# Reading a nanobody interface with FliW

The target is the flagellar assembly factor FliW from a Lachnospiraceae bacterium. The binding site combines largely hydrophobic strand residues with helical segments and loops that carry both charged and nonpolar side chains.

Target sequence: MKITSRVFGKVEISDDRVITFPNGIVGFPQLKKFALLYDEEKGRETIQWLQSCDEESFAMPVLDPLFVKNDYCPVVDAAILEDVQLREMDDALVLVTVTVPKTLEEMTVNLKGPLIINVEKRKGCQVILEEESYPVKFKIYDILKKNRQKEKV

The binder is a nanobody that meets this site with its three variable loops, CDR1 to CDR3, and part of its framework.

Starting sequence: EVQLVESGGRLVRTGGSLRLSCAASGYTYTELRAGWFRQAPGKEREVVAAISRNIALTWYADSVKGRFTISRDNAKNTVYLQMNSLKPEDTAVYYCARRFWNPFSPNPFATEEYWGQGTQVTVSS

Folding the sequences together gives this model.
């Protein structure tokens, strides 16, 4: 399919790249088809975009939570595994949404609401964790700044 | 590219314990899963245990459940296999495999899997 991404402009997305969220995402249950868009020039540690295939003006910035919290390891309910048909040895991709406010120093990720994607079956869900140790607004600007300074050497 | 270094394989008595390590370097993509595999002489390679990158999800072959534990230290980029109550039938070359998702592949959900050289575990009677 062809869409006009707000971030990447005109892109062509083959059907086998589409991730189905059978229950949509929190706040948007009607948006069920997404593609993960990535800027190779910025590397894997940069923000990626979960682009809606149903509403081309809608894309969520996401990142791998281990880049900002290296001990992130939520317990996932068995019901979640069934919702995305995650079988033995299927691969799970875990991403968190990024909130990028006007003041960049206030940038956060939602550690409480991870996206879990079955890579083999291309099915995903957003989970609301019951663990109190994972906040909805986890500040990451200073962490990303420190990580970039370490990469300079 | 991605390089894996396994260590820890040796000769051990039945009932003994052993810990294997698999350190990774050079990767640039999102890791999905790490696993331990083994191959005994004359047999096909089989999966022993696997661990997801970012969620508390592990898998074990029935033959090792309750005896083996896979774990991960993300700070050291290392995956471990703790092997307890070892039996002669655990004798094999053990391989670490780590799987990555490459979002820029022409095949958009093709995984890239990297393997170590293997480490020999021998369990004597």
């Amino acid at each position: 399919m062809k869409i006009t991404s707000r971030v990447f402009g005109k892109v062509e997305i083959s059907d086998d790249r589409v991730i189905t969220f059978p229950n949509g995402i929190v706040g948007f249950p009607q948006l069920k088809k997404f593609a993960l868009l990535y800027d190779e020039e910025k590397g894997r540690e940069t923000i990626q975009w979960l682009q809606s295939c149903d509403e081309e003006s809608f894309a969520m910035p996401v990142l791998d939570p281990l880049f900002v919290k290296n001990d992130y390891c939520p317990v996932v309910d068995a019901a979640i595994l069934e919702d995305v048909q995650l079988r033995e040895m299927d691969d799970a991709l875990v991403l968190v949404t990024v909130t990028v406010p006007k003041t960049l120093e206030e940038m956060t990720v939602n550690l409480k609401g991870p996206l879990i994607i079955n890579v083999e079956k291309r099915k995903g869900c957003q989970v609301i964790l019951e663990e109190e140790s994972y906040p909805v607004k986890f500040k990451i600007y200073d962490i990303l700044k420190k990580n970039r300074q370490k990469e300079k050497v | 590219e991605v390089q894996l270094v396994e260590s820890g394989g040796r000769l051990v008595r039945t009932g003994g314990s052993l810990r294997l390590s698999c350190a990774a370097s050079g990767y640039t993509y999102t890791e999905l899963r790490a696993g331990w595999f083994r191959q005994a002489p004359g047999k096909e390679r089989e999966v022993v245990a696997a661990i997801s990158r970012n969620i508390a999800l592990t898998w074990y072959a029935d033959s090792v459940k309750g005896r083996f534990t896979i774990s991960r230290d993300n700070a050291k980029n290392t995956v471990y296999l703790q092997m307890n109550s070892l039996k002669p039938e655990d004798t094999a070359v053990y391989y670490c495999a780590r799987r990555f998702w490459n979002p820029f592949s022409p095949n958009p959900f093709a995984t890239e899997e990297y393997w170590g050289q293997g480490t020999q575990v021998t369990v004597s009677s």

All structures and outcomes here are computed predictions, with no experimental measurement behind them. Residues are numbered sequentially along each chain, not by an antibody scheme. Each variant is built on and compared with the running best, initially the starting design.

## Hydrophobic side chains in CDR2 and CDR3

What happens when I55K puts a charge into CDR2?

Result: Predicted affinity decreases sharply. Binder I55 lies in light contact with target C73, P74, V76, A92 and V94, whereas the lysine variant cannot be placed reliably. These nonpolar surroundings probably offer a charge nothing in return for the water it sheds.

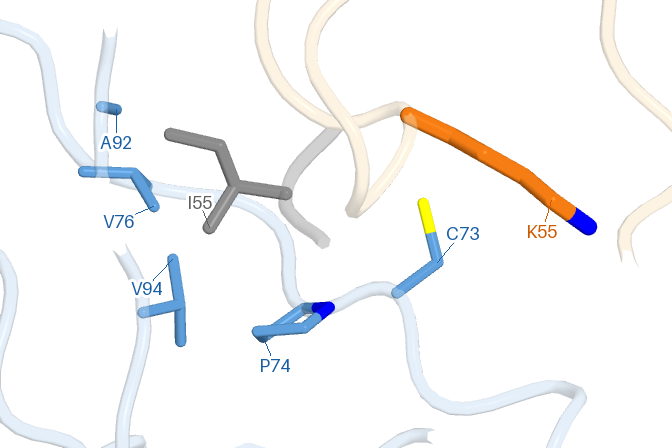
I55K is laid onto the earlier pose beside target C73, P74, V76, A92 and V94, with the old side chain gray, the new one orange and target residues blue. Throughout, dashed lines are the polar contacts of just the one model drawn; the description keeps to bonds found in a majority of the models.

How does a larger aromatic ring fare in CDR3, with F109W?

Result: The variant ranks about the same, and the starting design stays. Binder F109 rests against target R17, I19, V119 and R122. Tryptophan trades R17 for target I117 and hydrogen bonds to the backbone of target D16. This patch seems to accept either ring.

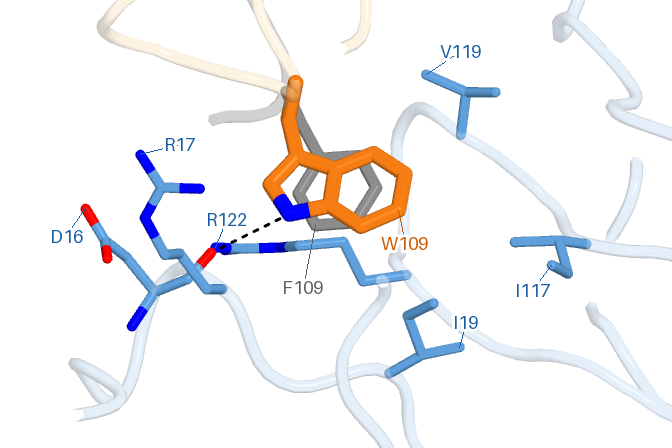
F109W is shown with target D16, R17, I19, I117, V119 and R122.

## CDR2 beside target L66

What does R53A do by cutting a CDR2 arginine down to a methyl group?

Result: It is predicted to strengthen binding, and the variant becomes the running best. Binder R53 lies against target L66, which alanine only grazes, while binder P103 gains contact with target Q48. A long, charged side chain may be a costly neighbour for leucine, though the new CDR3 contact could also contribute.

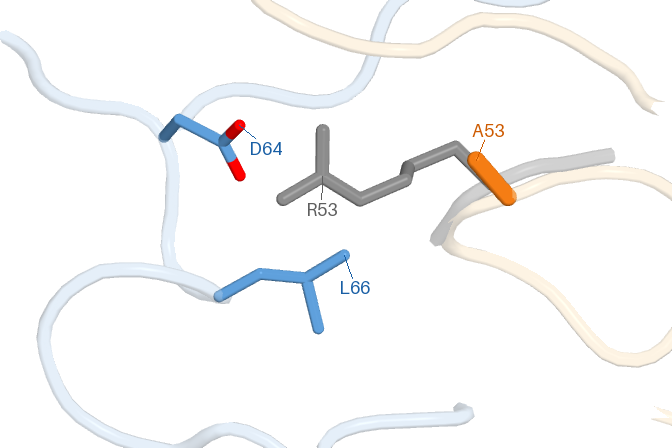
R53A is shown with target D64 and L66.

## Around target D91 and V119

What follows when L32V shortens a hydrophobic side chain in CDR1?

Result: The variant ranks worse. Binder L32 reaches target D91, L93 and V119. Valine keeps the first two and adds target A92 but no longer reaches V119, suggesting that length matters here.

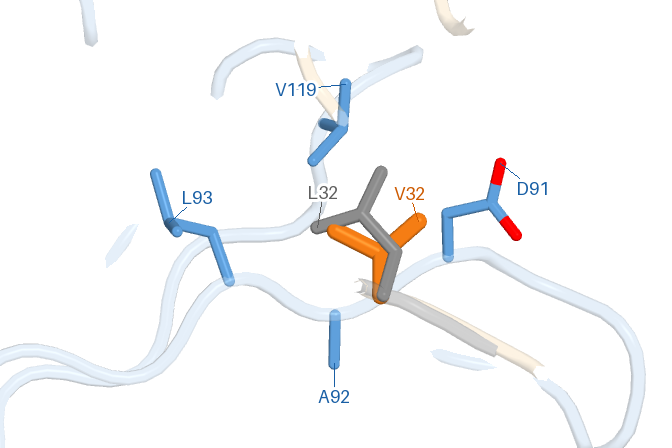
L32V is shown with target D91, A92, L93 and V119.

And what about alanine at the same position, L32A?

Result: This substitution is predicted to diminish binding greatly. Alanine gives up leucine's contacts and merely brushes target A92. Binder W101 moves its contact from target L36 to V119, while binder T30 and I55 lose target L93 and V76, respectively. The trend from leucine through valine to alanine suggests a space that needs filling.

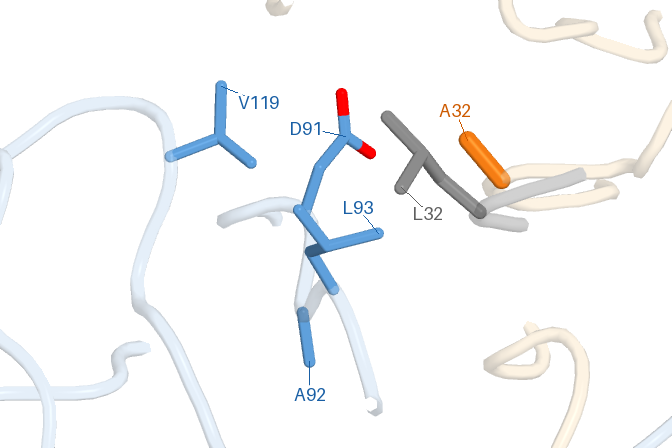
L32A is shown with target D91, A92, L93 and V119.

How does the design respond when R99A removes a positive charge from CDR3?

Result: Predicted affinity decreases steeply. Binder R99 lies against target D91 and forms a salt bridge with it, and with alanine no dependable binding pose emerges. That charge pair likely helps anchor the nanobody. Compare R53A: the same substitution can have opposite effects, depending on what the arginine faces.

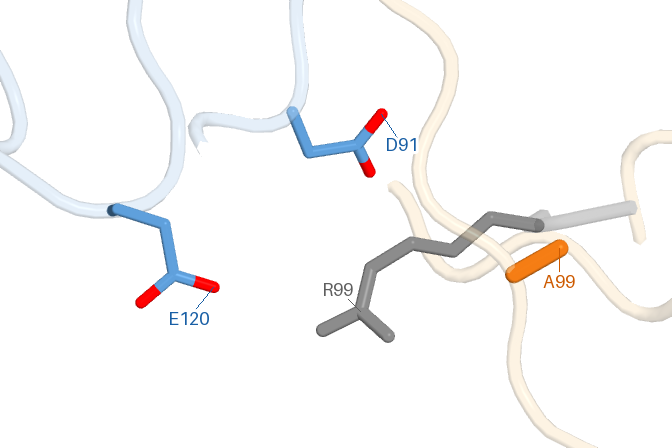
R99A is shown with target D91 and E120.

What comes of T111V, which exchanges a hydroxyl for a methyl group in CDR3?

Result: The exchange is predicted to boost binding, and the running best now carries R53A/T111V. Both side chains only skim target D91 and V119. Elsewhere, binder L57 gains contact with target E88 as binder W59 loses its hydrogen bond to it. These contacts do not clearly explain the gain, although valine may help shape the loop.

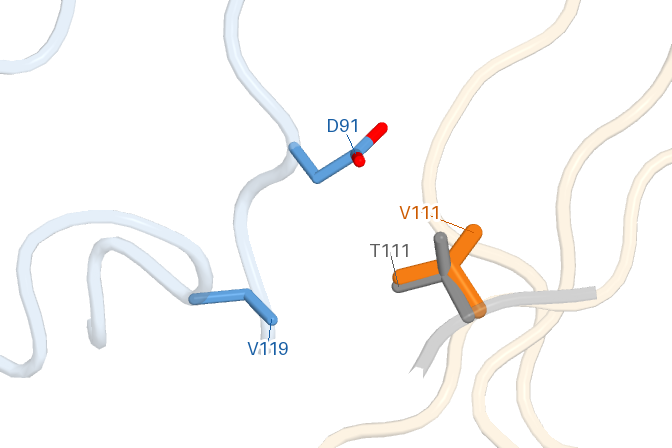
T111V is shown with target D91 and V119.

## CDR2 along target A92 and V94

What is the effect of N54Y, which introduces an aromatic ring into CDR2?

Result: It is predicted to weaken binding. Binder N54 touches target L66 and V94. Tyrosine keeps both, adds target D64 and P65, and hydrogen bonds to D64. However, binder T30 loses target D64 and binder framework residue V47 loses target M89, so the ring may take its place at the expense of the wider fit.

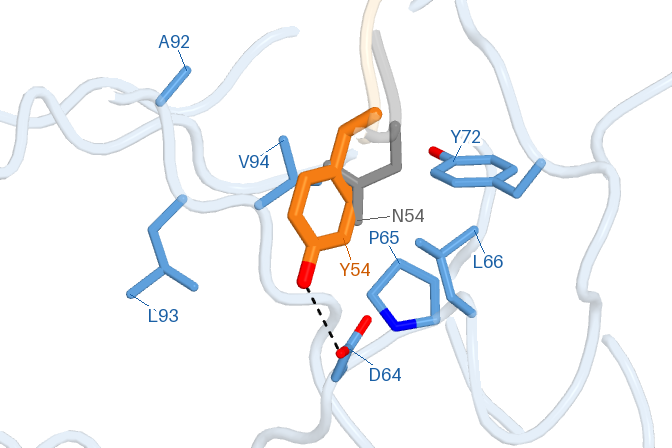
N54Y is shown with target D64, P65, L66, Y72, A92, L93 and V94.

How does an acidic side chain fare nearby, with S52D?

Result: The variant ranks far worse. Binder S52 has glancing contact with target A92, while aspartate finds no stable partner. The nanobody shifts, separating binder T30, L32 and V47 from target L93, V119 and M89, respectively. The added size, the negative charge or both probably disturb a close fit.

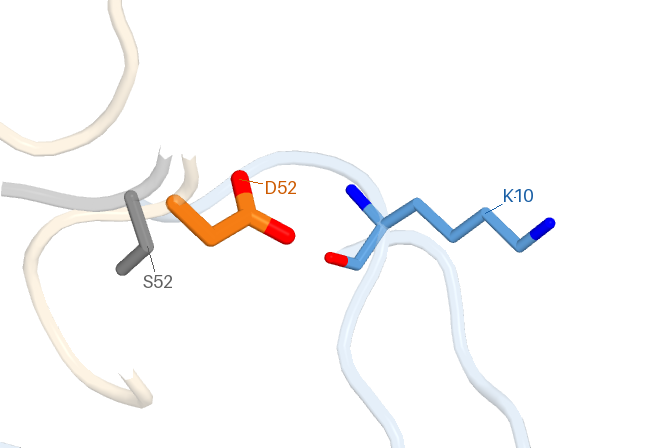
S52D is shown with target K10, the old binder laid onto the new pose.

What if I55Y replaces the CDR2 isoleucine with tyrosine?

Result: A large decrease in predicted affinity follows. In the running best, binder I55 nestles against target P74 and V76, but tyrosine meets target L81 instead. Binder A56 loses its backbone hydrogen bond with target P74 and its contact with target V75, and binder V47 loses target M89. The bulky ring appears to pry the backbones apart.

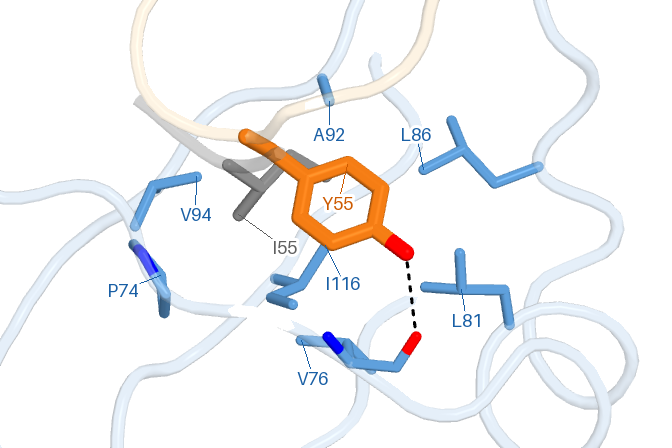
I55Y is shown with target P74, V76, L81, L86, A92, V94 and I116.

## CDR3 at the target loop around R44

What does F104Q do by replacing a ring with a neutral amide?

Result: Predicted affinity is essentially unchanged, and phenylalanine stays. Binder F104 lies against target Y38, G43 and R44. Glutamine keeps the Y38 contact and hydrogen bonds to the G43 backbone, while binder T30 loses target L93. The polar bond may offset the lost packing.

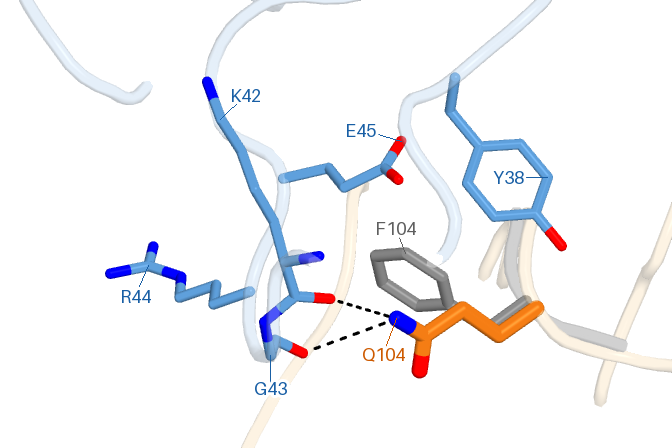
F104Q is shown with target Y38, K42, G43, R44 and E45.

And how does a negative charge fare there, with F104D?

Result: Predicted affinity decreases. In place of the ring's packing, aspartate forms a salt bridge with target R44 and a backbone hydrogen bond to target Y38. Target E88 regains its hydrogen bond with binder W59 but loses binder L57. The salt bridge may not repay the cost of stripping water from the charges and giving up the ring.

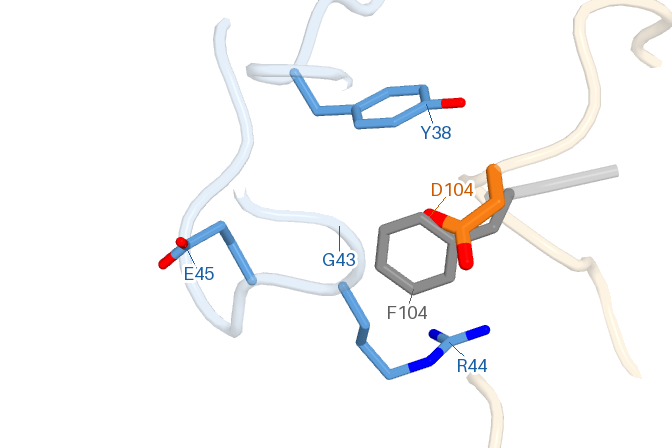
F104D is shown with target Y38, G43, R44 and E45.

## The CDRs facing target M89 to V94

What happens with N54S, a smaller polar side chain in CDR2?

Result: Predicted affinity increases, making R53A/N54S/T111V the running best. Serine keeps asparagine's contact with target V94 and drops the one with target L66. Contacts alone do not explain this, but together with N54Y it suggests that room is limited.

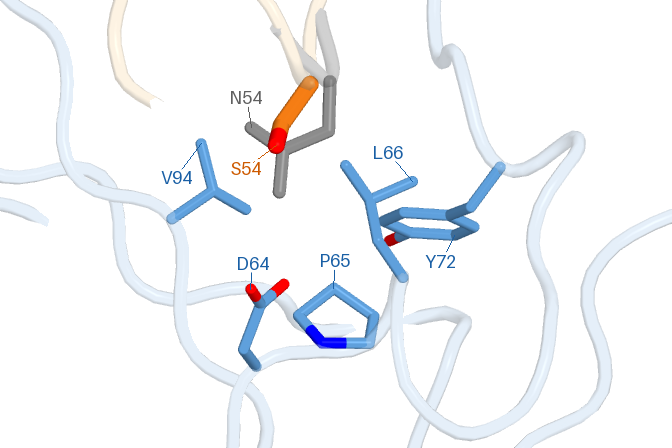
N54S is shown with target D64, P65, L66, Y72 and V94.

How does R33K, one basic residue for another in CDR1, compare?

Result: It ranks about level with the running best, which keeps arginine. Both side chains form a salt bridge with target D91 and a hydrogen bond to the backbone of target M89. Lysine lacks arginine's packing against M89, which therefore seems dispensable.

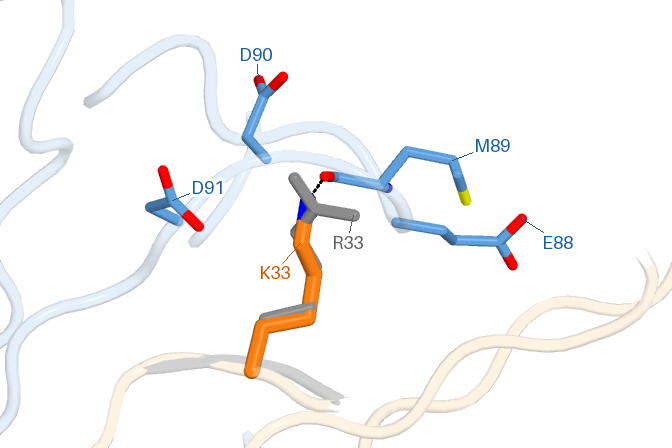
R33K is shown with target E88, M89, D90 and D91.

What does S54F bring by placing a nonpolar ring in CDR2?

Result: It is predicted to weaken binding substantially. Where serine touches target V94, phenylalanine also reaches target D64, P65 and L66, and binder I55 gains target L81. Yet binder A56 loses target V75 and its backbone bond with target P74, and binder V47 loses target M89. As with I55Y, bulk seems to unseat the loop.

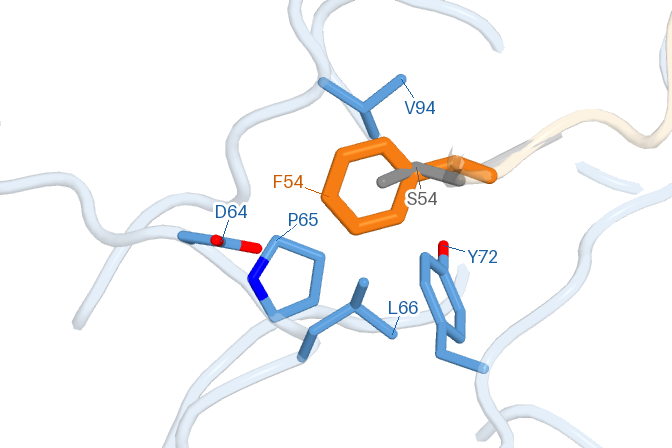
S54F is shown with target D64, P65, L66, Y72 and V94.

How does histidine fare in CDR3, with V111H?

Result: The variant ranks much worse. Binder V111 lightly touches target D91 and V119, whereas histidine makes no consistent target contact, and binder L57 loses target E88. These small changes hardly explain so large an effect. A bigger, more polar ring may fit poorly within the loop.

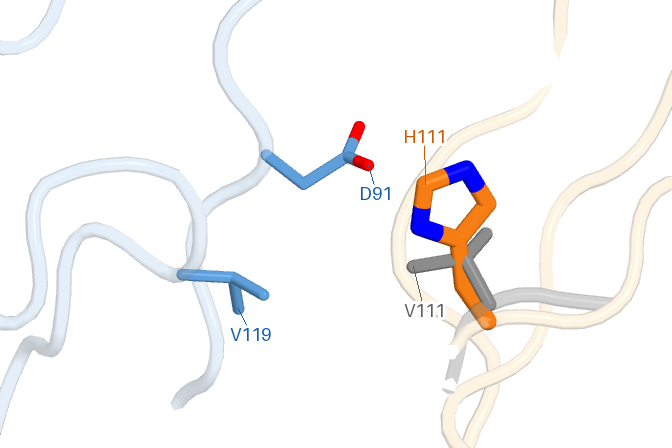
V111H is shown with target D91 and V119.

## The interface as a whole

The overall best design carries R53A/N54S/T111V. It ranks far better than the start, and its interface is predicted with confidence.

Final sequence: EVQLVESGGRLVRTGGSLRLSCAASGYTYTELRAGWFRQAPGKEREVVAAISASIALTWYADSVKGRFTISRDNAKNTVYLQMNSLKPEDTAVYYCARRFWNPFSPNPFAVEEYWGQGTQVTVSS

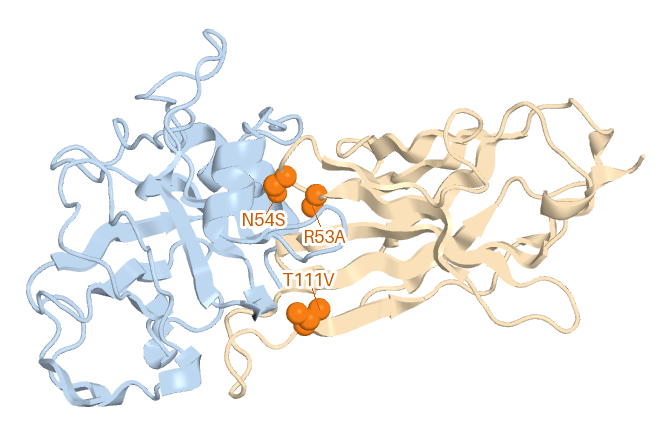
The final complex shows the target in pale blue and the binder in pale orange, with the R53A/N54S/T111V side chains as orange spheres.

The predictions favor positive charges facing target D91: arginine at binder position 99, and arginine or lysine at 33. Around them, they favor well-fitted hydrophobic residues, with binder L32 reaching target L93 and V119, binder I55 against target V76, and either phenylalanine or tryptophan at binder position 109 against target I19, V119 and R122.

In the binder's CDR2, they favor small side chains, namely S52, A53 and S54, with the backbone bond from binder A56 to target P74 intact. In its CDR3, valine is preferred at 111, while 104 accepts phenylalanine or glutamine.

The binder substitutions they disfavor are shorter side chains at 32, alanine at 99, aromatic rings at 54 or 55, lysine at 55, aspartate at 52 or 104, and histidine at 111. Against FliW, a new local contact is best judged alongside whatever the rest of the modelled interface loses.